# Side chains at a minibinder interface with calpastatin

The target is calpastatin from Burkholderiales, possibly a single domain of it: MLDQRHGPANPFDLDRFVLAQNPVYESVRQELAAGRKATHWIWFIFPQLKALGRSPTAKFFGIDGIEEASEYWAHPLLRQRLLQCAQLILDVRGKTIDQILGSPDDMKLCSCATLFCEMGPQETVMKEILERYYEGIPDNATLTLLQRPGRSPDA

The starting design is a minibinder of 64 residues: MSEIEKVFKEIMEVLGPDPEVADGSYAEVYNVVKKGISEEELLKRLKAIAKKYKAELKKRQENQ

Computed backbone of the complex, before any changes:
Amino acid sequence: MLDQRHGPANPFDLDRFVLAQNPVYESVRQELAAGRKATHWIWFIFPQLKALGRSPTAKFFGIDGIEEASEYWAHPLLRQRLLQCAQLILDVRGKTIDQILGSPDDMKLCSCATLFCEMGPQETVMKEILERYYEGIPDNATLTLLQRPGRSPDA
Amino acid sequence: MSEIEKVFKEIMEVLGPDPEVADGSYAEVYNVVKKGISEEELLKRLKAIAKKYKAELKKRQENQ
């Protein structure tokens, strides 16, 4: 069940996502394929930056910053699941994102897509989500949190 | 699906009606899981957590 590692747990505790996803992942895919979210899973399927979350659950699954987002993206299972779920949303026809996810989960997908669009410019699925469902307008709060004073962009 | 995964699914299904009731459950469950206790003790604790959140939901529904 838990992954064995050298010494202490790694600094990014990504196993929290895997543990939460594993028992419900097939139900998540079925809901998305049907074009209608019916149960509660937004926090660990489409994660957002921790600073955007207010509830204990949102904070628990909150991505700590660009370094954890990069580790999430490098994780083969988590990346595969994120992209699969995003593609299922893109495959839905004739619905707005509010009709698929409901409020406020529709806004959480915007934040998630904005974050992971910054991880892989060659990967188009997140950009397509922003264009299809958000008029190409990214989540400004996420972009602001990703800009860190005192760090050179050319470093 | 393991017995532990089944209890996790049960906890997740209880979360649906009232997110405020269940809003600490993921951290509580995860902290128990990462303690490295036996699977028997883990299952016992996860069942207690599920029972706790079901009772809390019922108590909230009885308050006016």

The site on the target includes a helical stretch carrying Asp13, Asp15, Arg16, Leu19 and Ala20, followed by a loop with Pro23 and Val24. Another target loop supplies Thr39 and His40, and further helical residues include Trp43, Phe44, Pro56, Thr57, Phe60 and Phe61. The binder meets this surface with two helices and the loop between them.

All structures here are computed, so every effect on binding is a prediction and not a measurement. Each variant is made from the best design so far and compared with it.

## The two helices, from target Asp13 to His40

The first substitution is Lys34 to Ile in the binder's second helix, where the lysine forms a salt bridge with target Asp13. Predicted affinity falls, and Lys34 stays. The variant cannot be placed on the target with confidence, so its contacts are unknown. Isoleucine has no charge to pair with an aspartate, which may account for the loss.

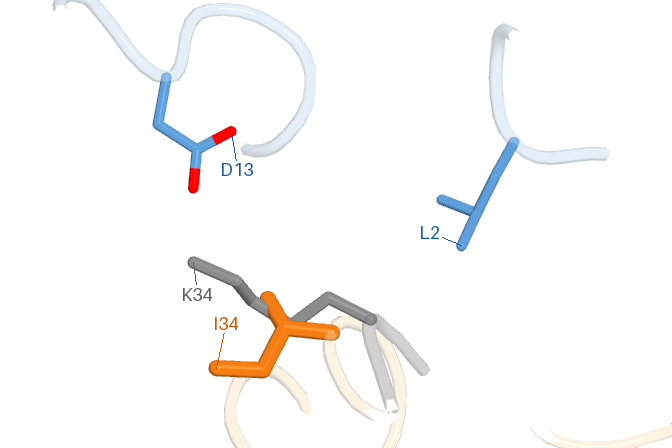
Binder Lys34 to Ile near target Leu2 and Asp13, with the old side chain in gray, the new one in orange and target residues in blue. Here and below, any dashes link polar atoms that lie close in one sampled model; the discussion ignores those that don't recur across predictions.

In the binder's first helix, Gly16 hydrogen-bonds to target His40 through its backbone. Changing Gly16 to Ile improves predicted binding, and this variant becomes the best design so far. The isoleucine has no consistent target contact in this model, so the contacts do not explain the gain. One possibility is that replacing a flexible glycine steadies the backbone.

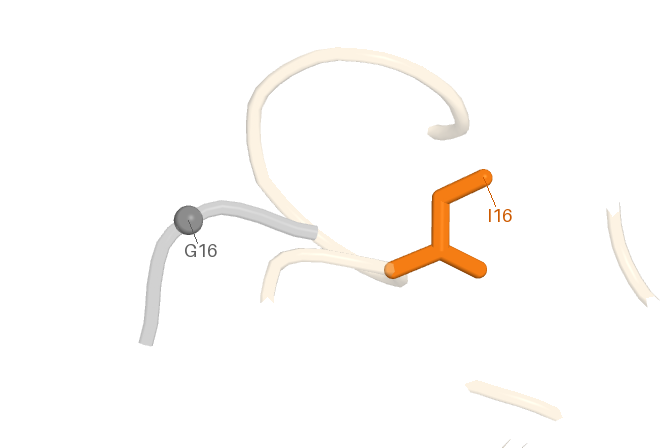
Binder Gly16 to Ile, with no target residue close enough to be drawn.

A turn earlier, binder Met12 rests against target Pro23. The variant with Met12 to Val comes out behind in the prediction, and its position on the target is uncertain. Valine is shorter and branches close to the backbone, so it may both reach less far and suit the helix less well.

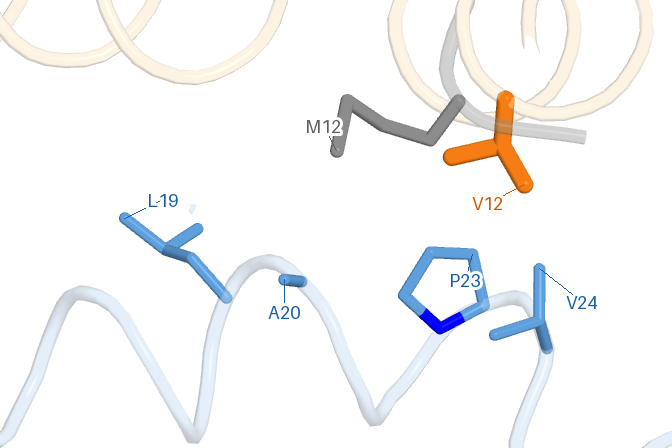
Binder Met12 to Val, shown with target Leu19, Ala20, Pro23 and Val24.

Phe8 to Leu replaces an aromatic ring on the binder's first helix that lies against target Leu19. The result is a large predicted gain, and Leu8 is carried forward with Ile16. The leucine still touches target Leu19, while binder Met12 adds contacts with target Val24 and Phe44. The smaller hydrophobic side chain may let the helix settle more snugly.

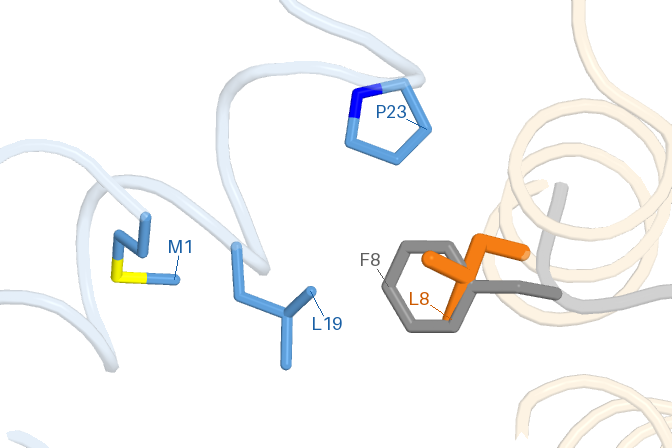
Binder Phe8 to Leu, shown with target Met1, Leu19 and Pro23.

## Contacts around target Phe60 and Pro23

On the binder's second helix, Ala27 to Met lengthens a side chain whose methyl group touches target Phe60. Predicted affinity decreases sharply. Methionine keeps that contact, and the binder's loop gains a backbone hydrogen bond from Pro19 to target Thr57 and a contact from Glu20 to target Trp43. However, binder Met12 and Ile16 both leave target Val24, and Met12 also leaves target Phe44. The extra bulk probably disturbs the fit well beyond its own position.

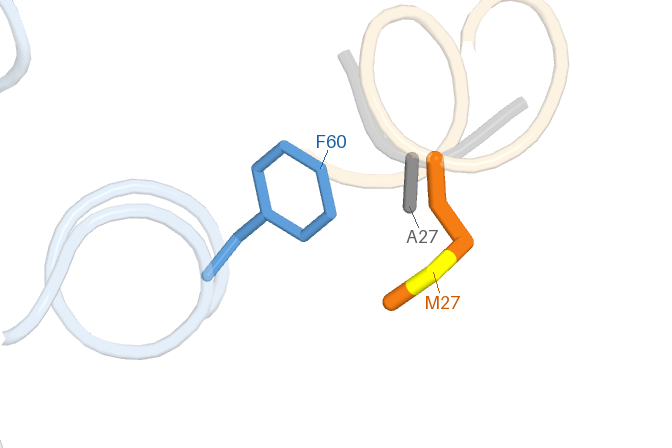
Binder Ala27 to Met beside target Phe60.

Binder Lys9, in the first helix, lies against target Pro23 and hydrogen-bonds to its backbone. With Lys9 to Phe, predicted binding is greatly reduced, and no reliable arrangement of the complex emerges. A phenyl ring could lie against proline, but it cannot donate a hydrogen bond, which may be what matters.

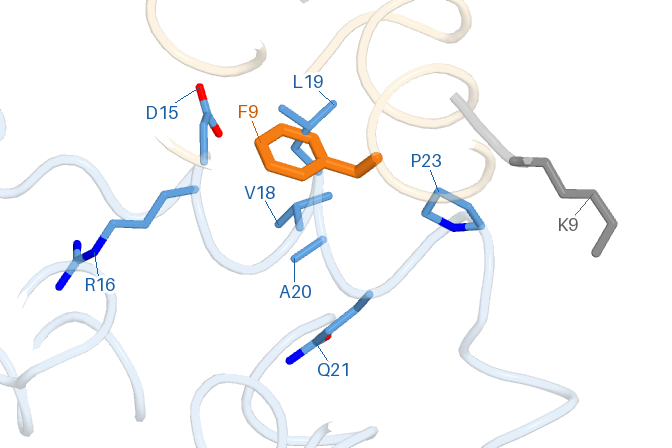
Binder Lys9 to Phe, with target residues including Arg16, Leu19, Ala20 and Pro23.

Lys9 to Glu reverses the charge at the same binder position facing target Pro23. This variant comes out far behind in the prediction. Glutamate still touches the proline, and binder Tyr26 picks up target Ala20, but the hydrogen bond is gone. Together, the two substitutions suggest that lysine's value lies in donating a hydrogen bond to the backbone carbonyl.

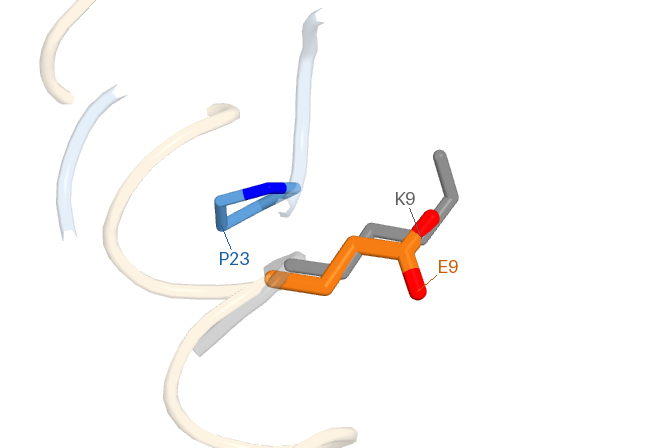
Binder Lys9 to Glu beside target Pro23.

Binder Tyr30, in the second helix, hydrogen-bonds to target Asp13 and nestles against that residue and target Asp15, Arg16, Leu19 and Phe60. Changing Tyr30 to Trp brings a large predicted loss. The binder shifts, placing the tryptophan against target Ala20, Phe60 and Phe61. Binder Glu5 and Leu8 gain target Asn22 and Pro23, respectively, while binder Met12 loses target Ala20 and Pro23 and binder Ile16 loses target Val24. The larger ring apparently does not fit where tyrosine sits.

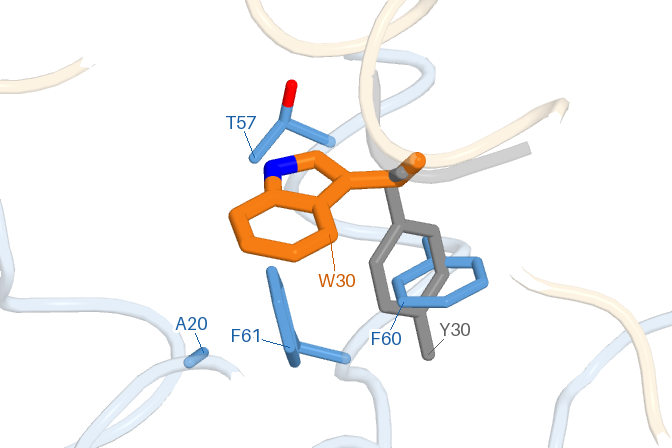
Binder Tyr30 to Trp, shown with target Ala20, Thr57, Phe60 and Phe61.

Tyr30 to Met puts a flexible chain in place of the same binder ring between target Asp13 and Phe60. Predicted affinity falls steeply. The binder moves again, and methionine touches only target Phe60 and Phe61. New contacts form with target Asn22, His40 and Trp43, but binder Ile16 parts from target Val24 and His40, and binder Tyr26 from target Phe60. Since a larger and a slimmer replacement both displace the binder, tyrosine's shape, perhaps with its hydroxyl, seems to hold the alignment.

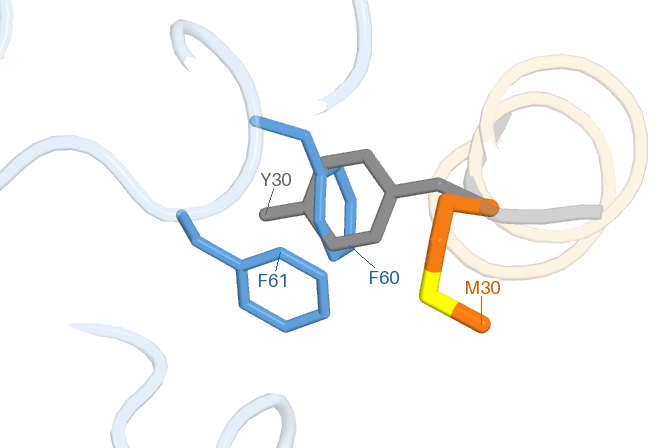
Binder Tyr30 to Met, shown with target Phe60 and Phe61.

Ala27 to Trp exchanges the binder's methyl group beside target Phe60 for a double ring. Predicted binding is much reduced, and the model offers no trustworthy placement. Read alongside the methionine variant, this suggests that there is little spare room here.

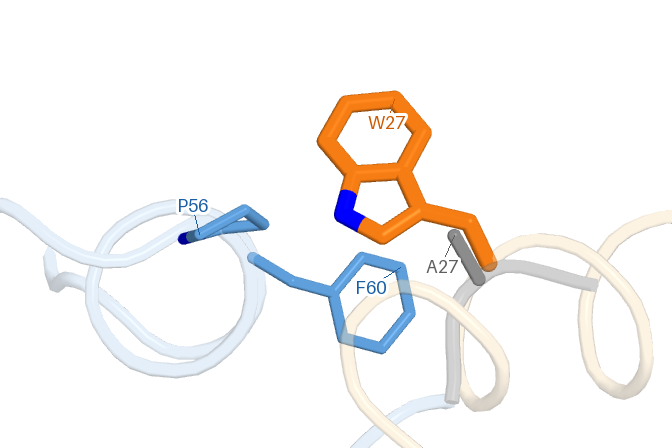
Binder Ala27 to Trp, shown with target Pro56 and Phe60.

## Around target His40 and Phe44

In the best design so far, binder Ile16 touches target Val24 and Thr39 and shares a backbone-to-backbone hydrogen bond with target His40. Ile16 to Ser causes a large decrease in predicted affinity. Serine retains the Thr39 contact and a backbone hydrogen bond to His40 but misses Val24, and binder Met12 loses target Ala20 and Phe44. A small polar side chain probably covers this surface too poorly.

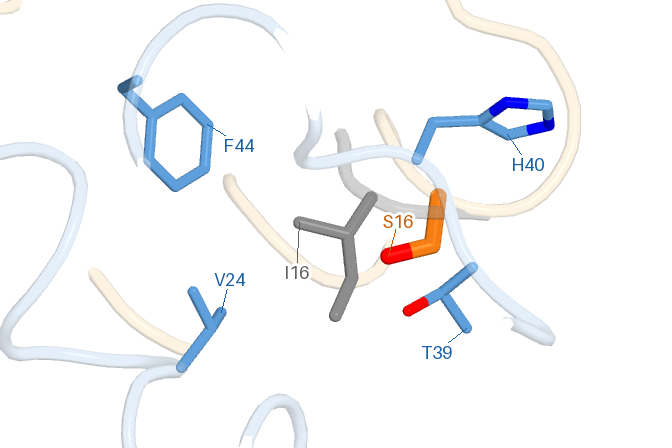
Binder Ile16 to Ser, shown with target Val24, Thr39, His40 and Phe44.

Tyr26 to Gln replaces a ring on the binder's second helix that sits among target Phe44, Thr57, Phe60 and Phe61. The prediction puts this variant far behind, without a dependable bound structure. A cluster of phenylalanines generally suits a broad aromatic partner, and a polar amide is likely a poor substitute.

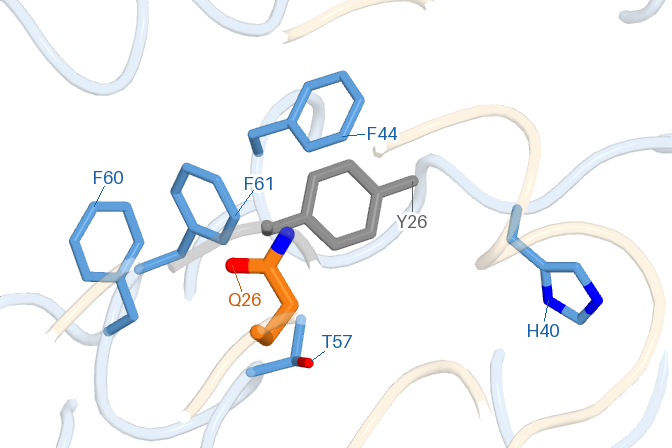
Binder Tyr26 to Gln, shown with target His40, Phe44, Thr57, Phe60 and Phe61.

In the binder's loop, Asp18 only grazes target His40. With Asp18 to Phe, predicted binding is essentially unchanged, and the aspartate is kept. The ring finds no lasting partner on the target, so its hydrophobic surface presumably adds little.

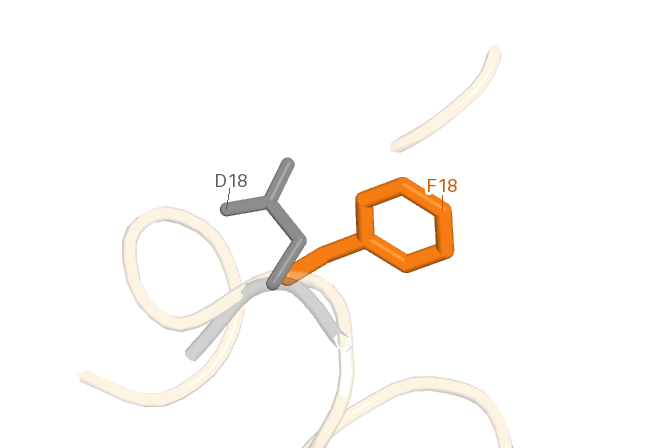
Binder Asp18 to Phe, with no target residue near enough to be shown.

Ile16 to Gln places a longer, polar side chain where the binder meets target Val24, Thr39 and His40. Predicted affinity falls by a wide margin. Glutamine still touches Val24 and Thr39, and it hydrogen-bonds to Thr39 and the His40 backbone. Elsewhere, binder Tyr26 gains target Ala20, while binder Met12 loses target Val24 and Phe44. As with serine, polarity may be the problem, since hydrogen bonds at an interface need not repay the cost of leaving water.

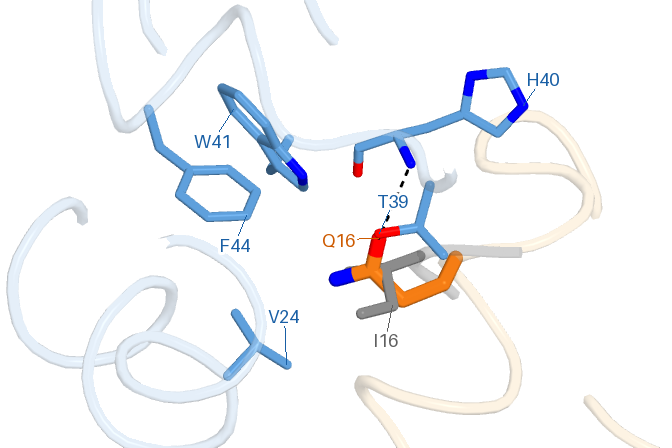
Binder Ile16 to Gln, shown with target Val24, Thr39, His40, Trp41 and Phe44.

At the end of the binder's first helix, Pro17 brushes target Thr39 and His40. Predicted affinity rises with Pro17 to Gln, making this the best design so far. Glutamine touches the same residues just as lightly. Binder Ile16 now also leans on target His40 and binder Tyr26 on target Ala20, while binder Met12 trades target Val24 and Phe44 for Leu19. Removing proline's constraint on the backbone may let its neighbors adjust. The gain also cautions against blaming earlier losses on those two Met12 contacts alone.

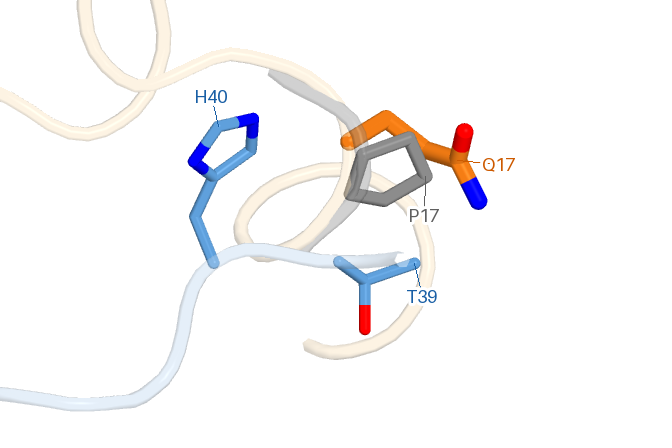
Binder Pro17 to Gln beside target Thr39 and His40.

## The second helix beside the interface

Lys35 to Ala shortens a binder side chain that has no stable contact with the target. The variant comes out about level in the prediction, and Lys35 remains. Alanine makes no regular contact either, which probably explains why so little changes.

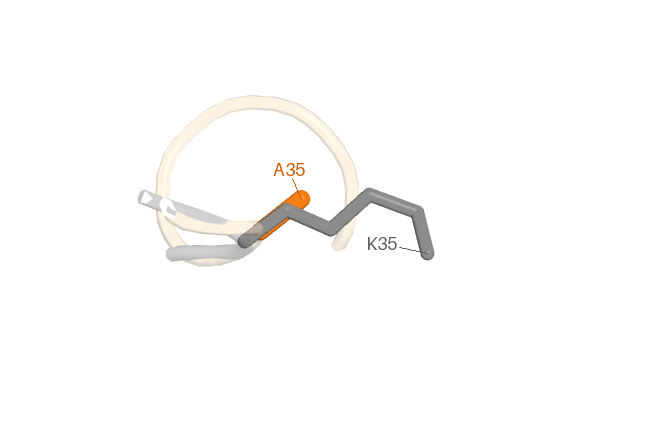
Binder Lys35 to Ala, with no target residue close enough to appear.

## The interface as a whole

The best design overall combines Phe8 to Leu, Gly16 to Ile and Pro17 to Gln: MSEIEKVLKEIMEVLIQDPEVADGSYAEVYNVVKKGISEEELLKRLKAIAKKYKAELKKRQENQ

It comes out far ahead of the starting design in the prediction, and its interface is modeled with confidence.

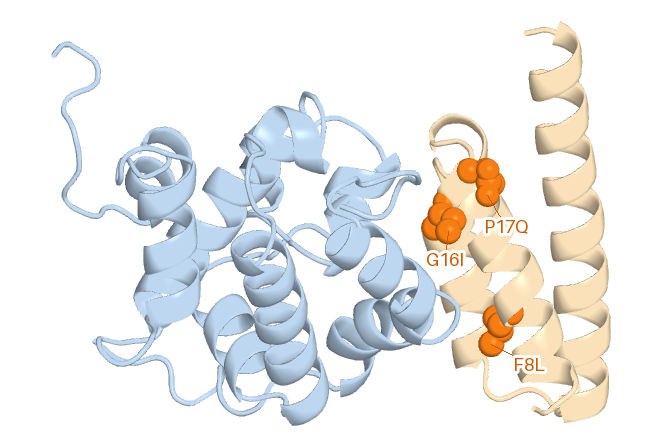
The whole final complex, with the target in pale blue, the binder in pale orange and the side chains that differ from the start as orange spheres.

On the binder's first helix, the predictions favor nonaromatic hydrophobic side chains: Leu8 against target Leu19, a long Met12 across target Leu19, Ala20 and Pro23, and Ile16 against target Val24, Thr39 and His40. They also favor a hydrogen bond donor, binder Lys9, for the backbone of target Pro23, and glutamine over proline at binder position 17.

On the second helix, they favor binder Tyr26 among target Phe44, Phe60 and Phe61, a small Ala27 against target Phe60, and Tyr30 against target Asp15, Arg16, Leu19 and Phe60. Lysine is preferred to isoleucine at binder position 34, although target Asp13 is no longer among the final contacts. Other modeled contacts are untested by substitution: binder Pro19 meets target His40 and Trp43, binder Ala22 and Asp23 hydrogen-bond to target Thr57, and binder Val33 touches target Leu19.

In the binder, the predictions argue against bulk at position 27, polar side chains at 16, a short branched residue at 12, and giving up Lys9 or either interface tyrosine. They favor preserving the fit of both helices over adding contacts at its expense.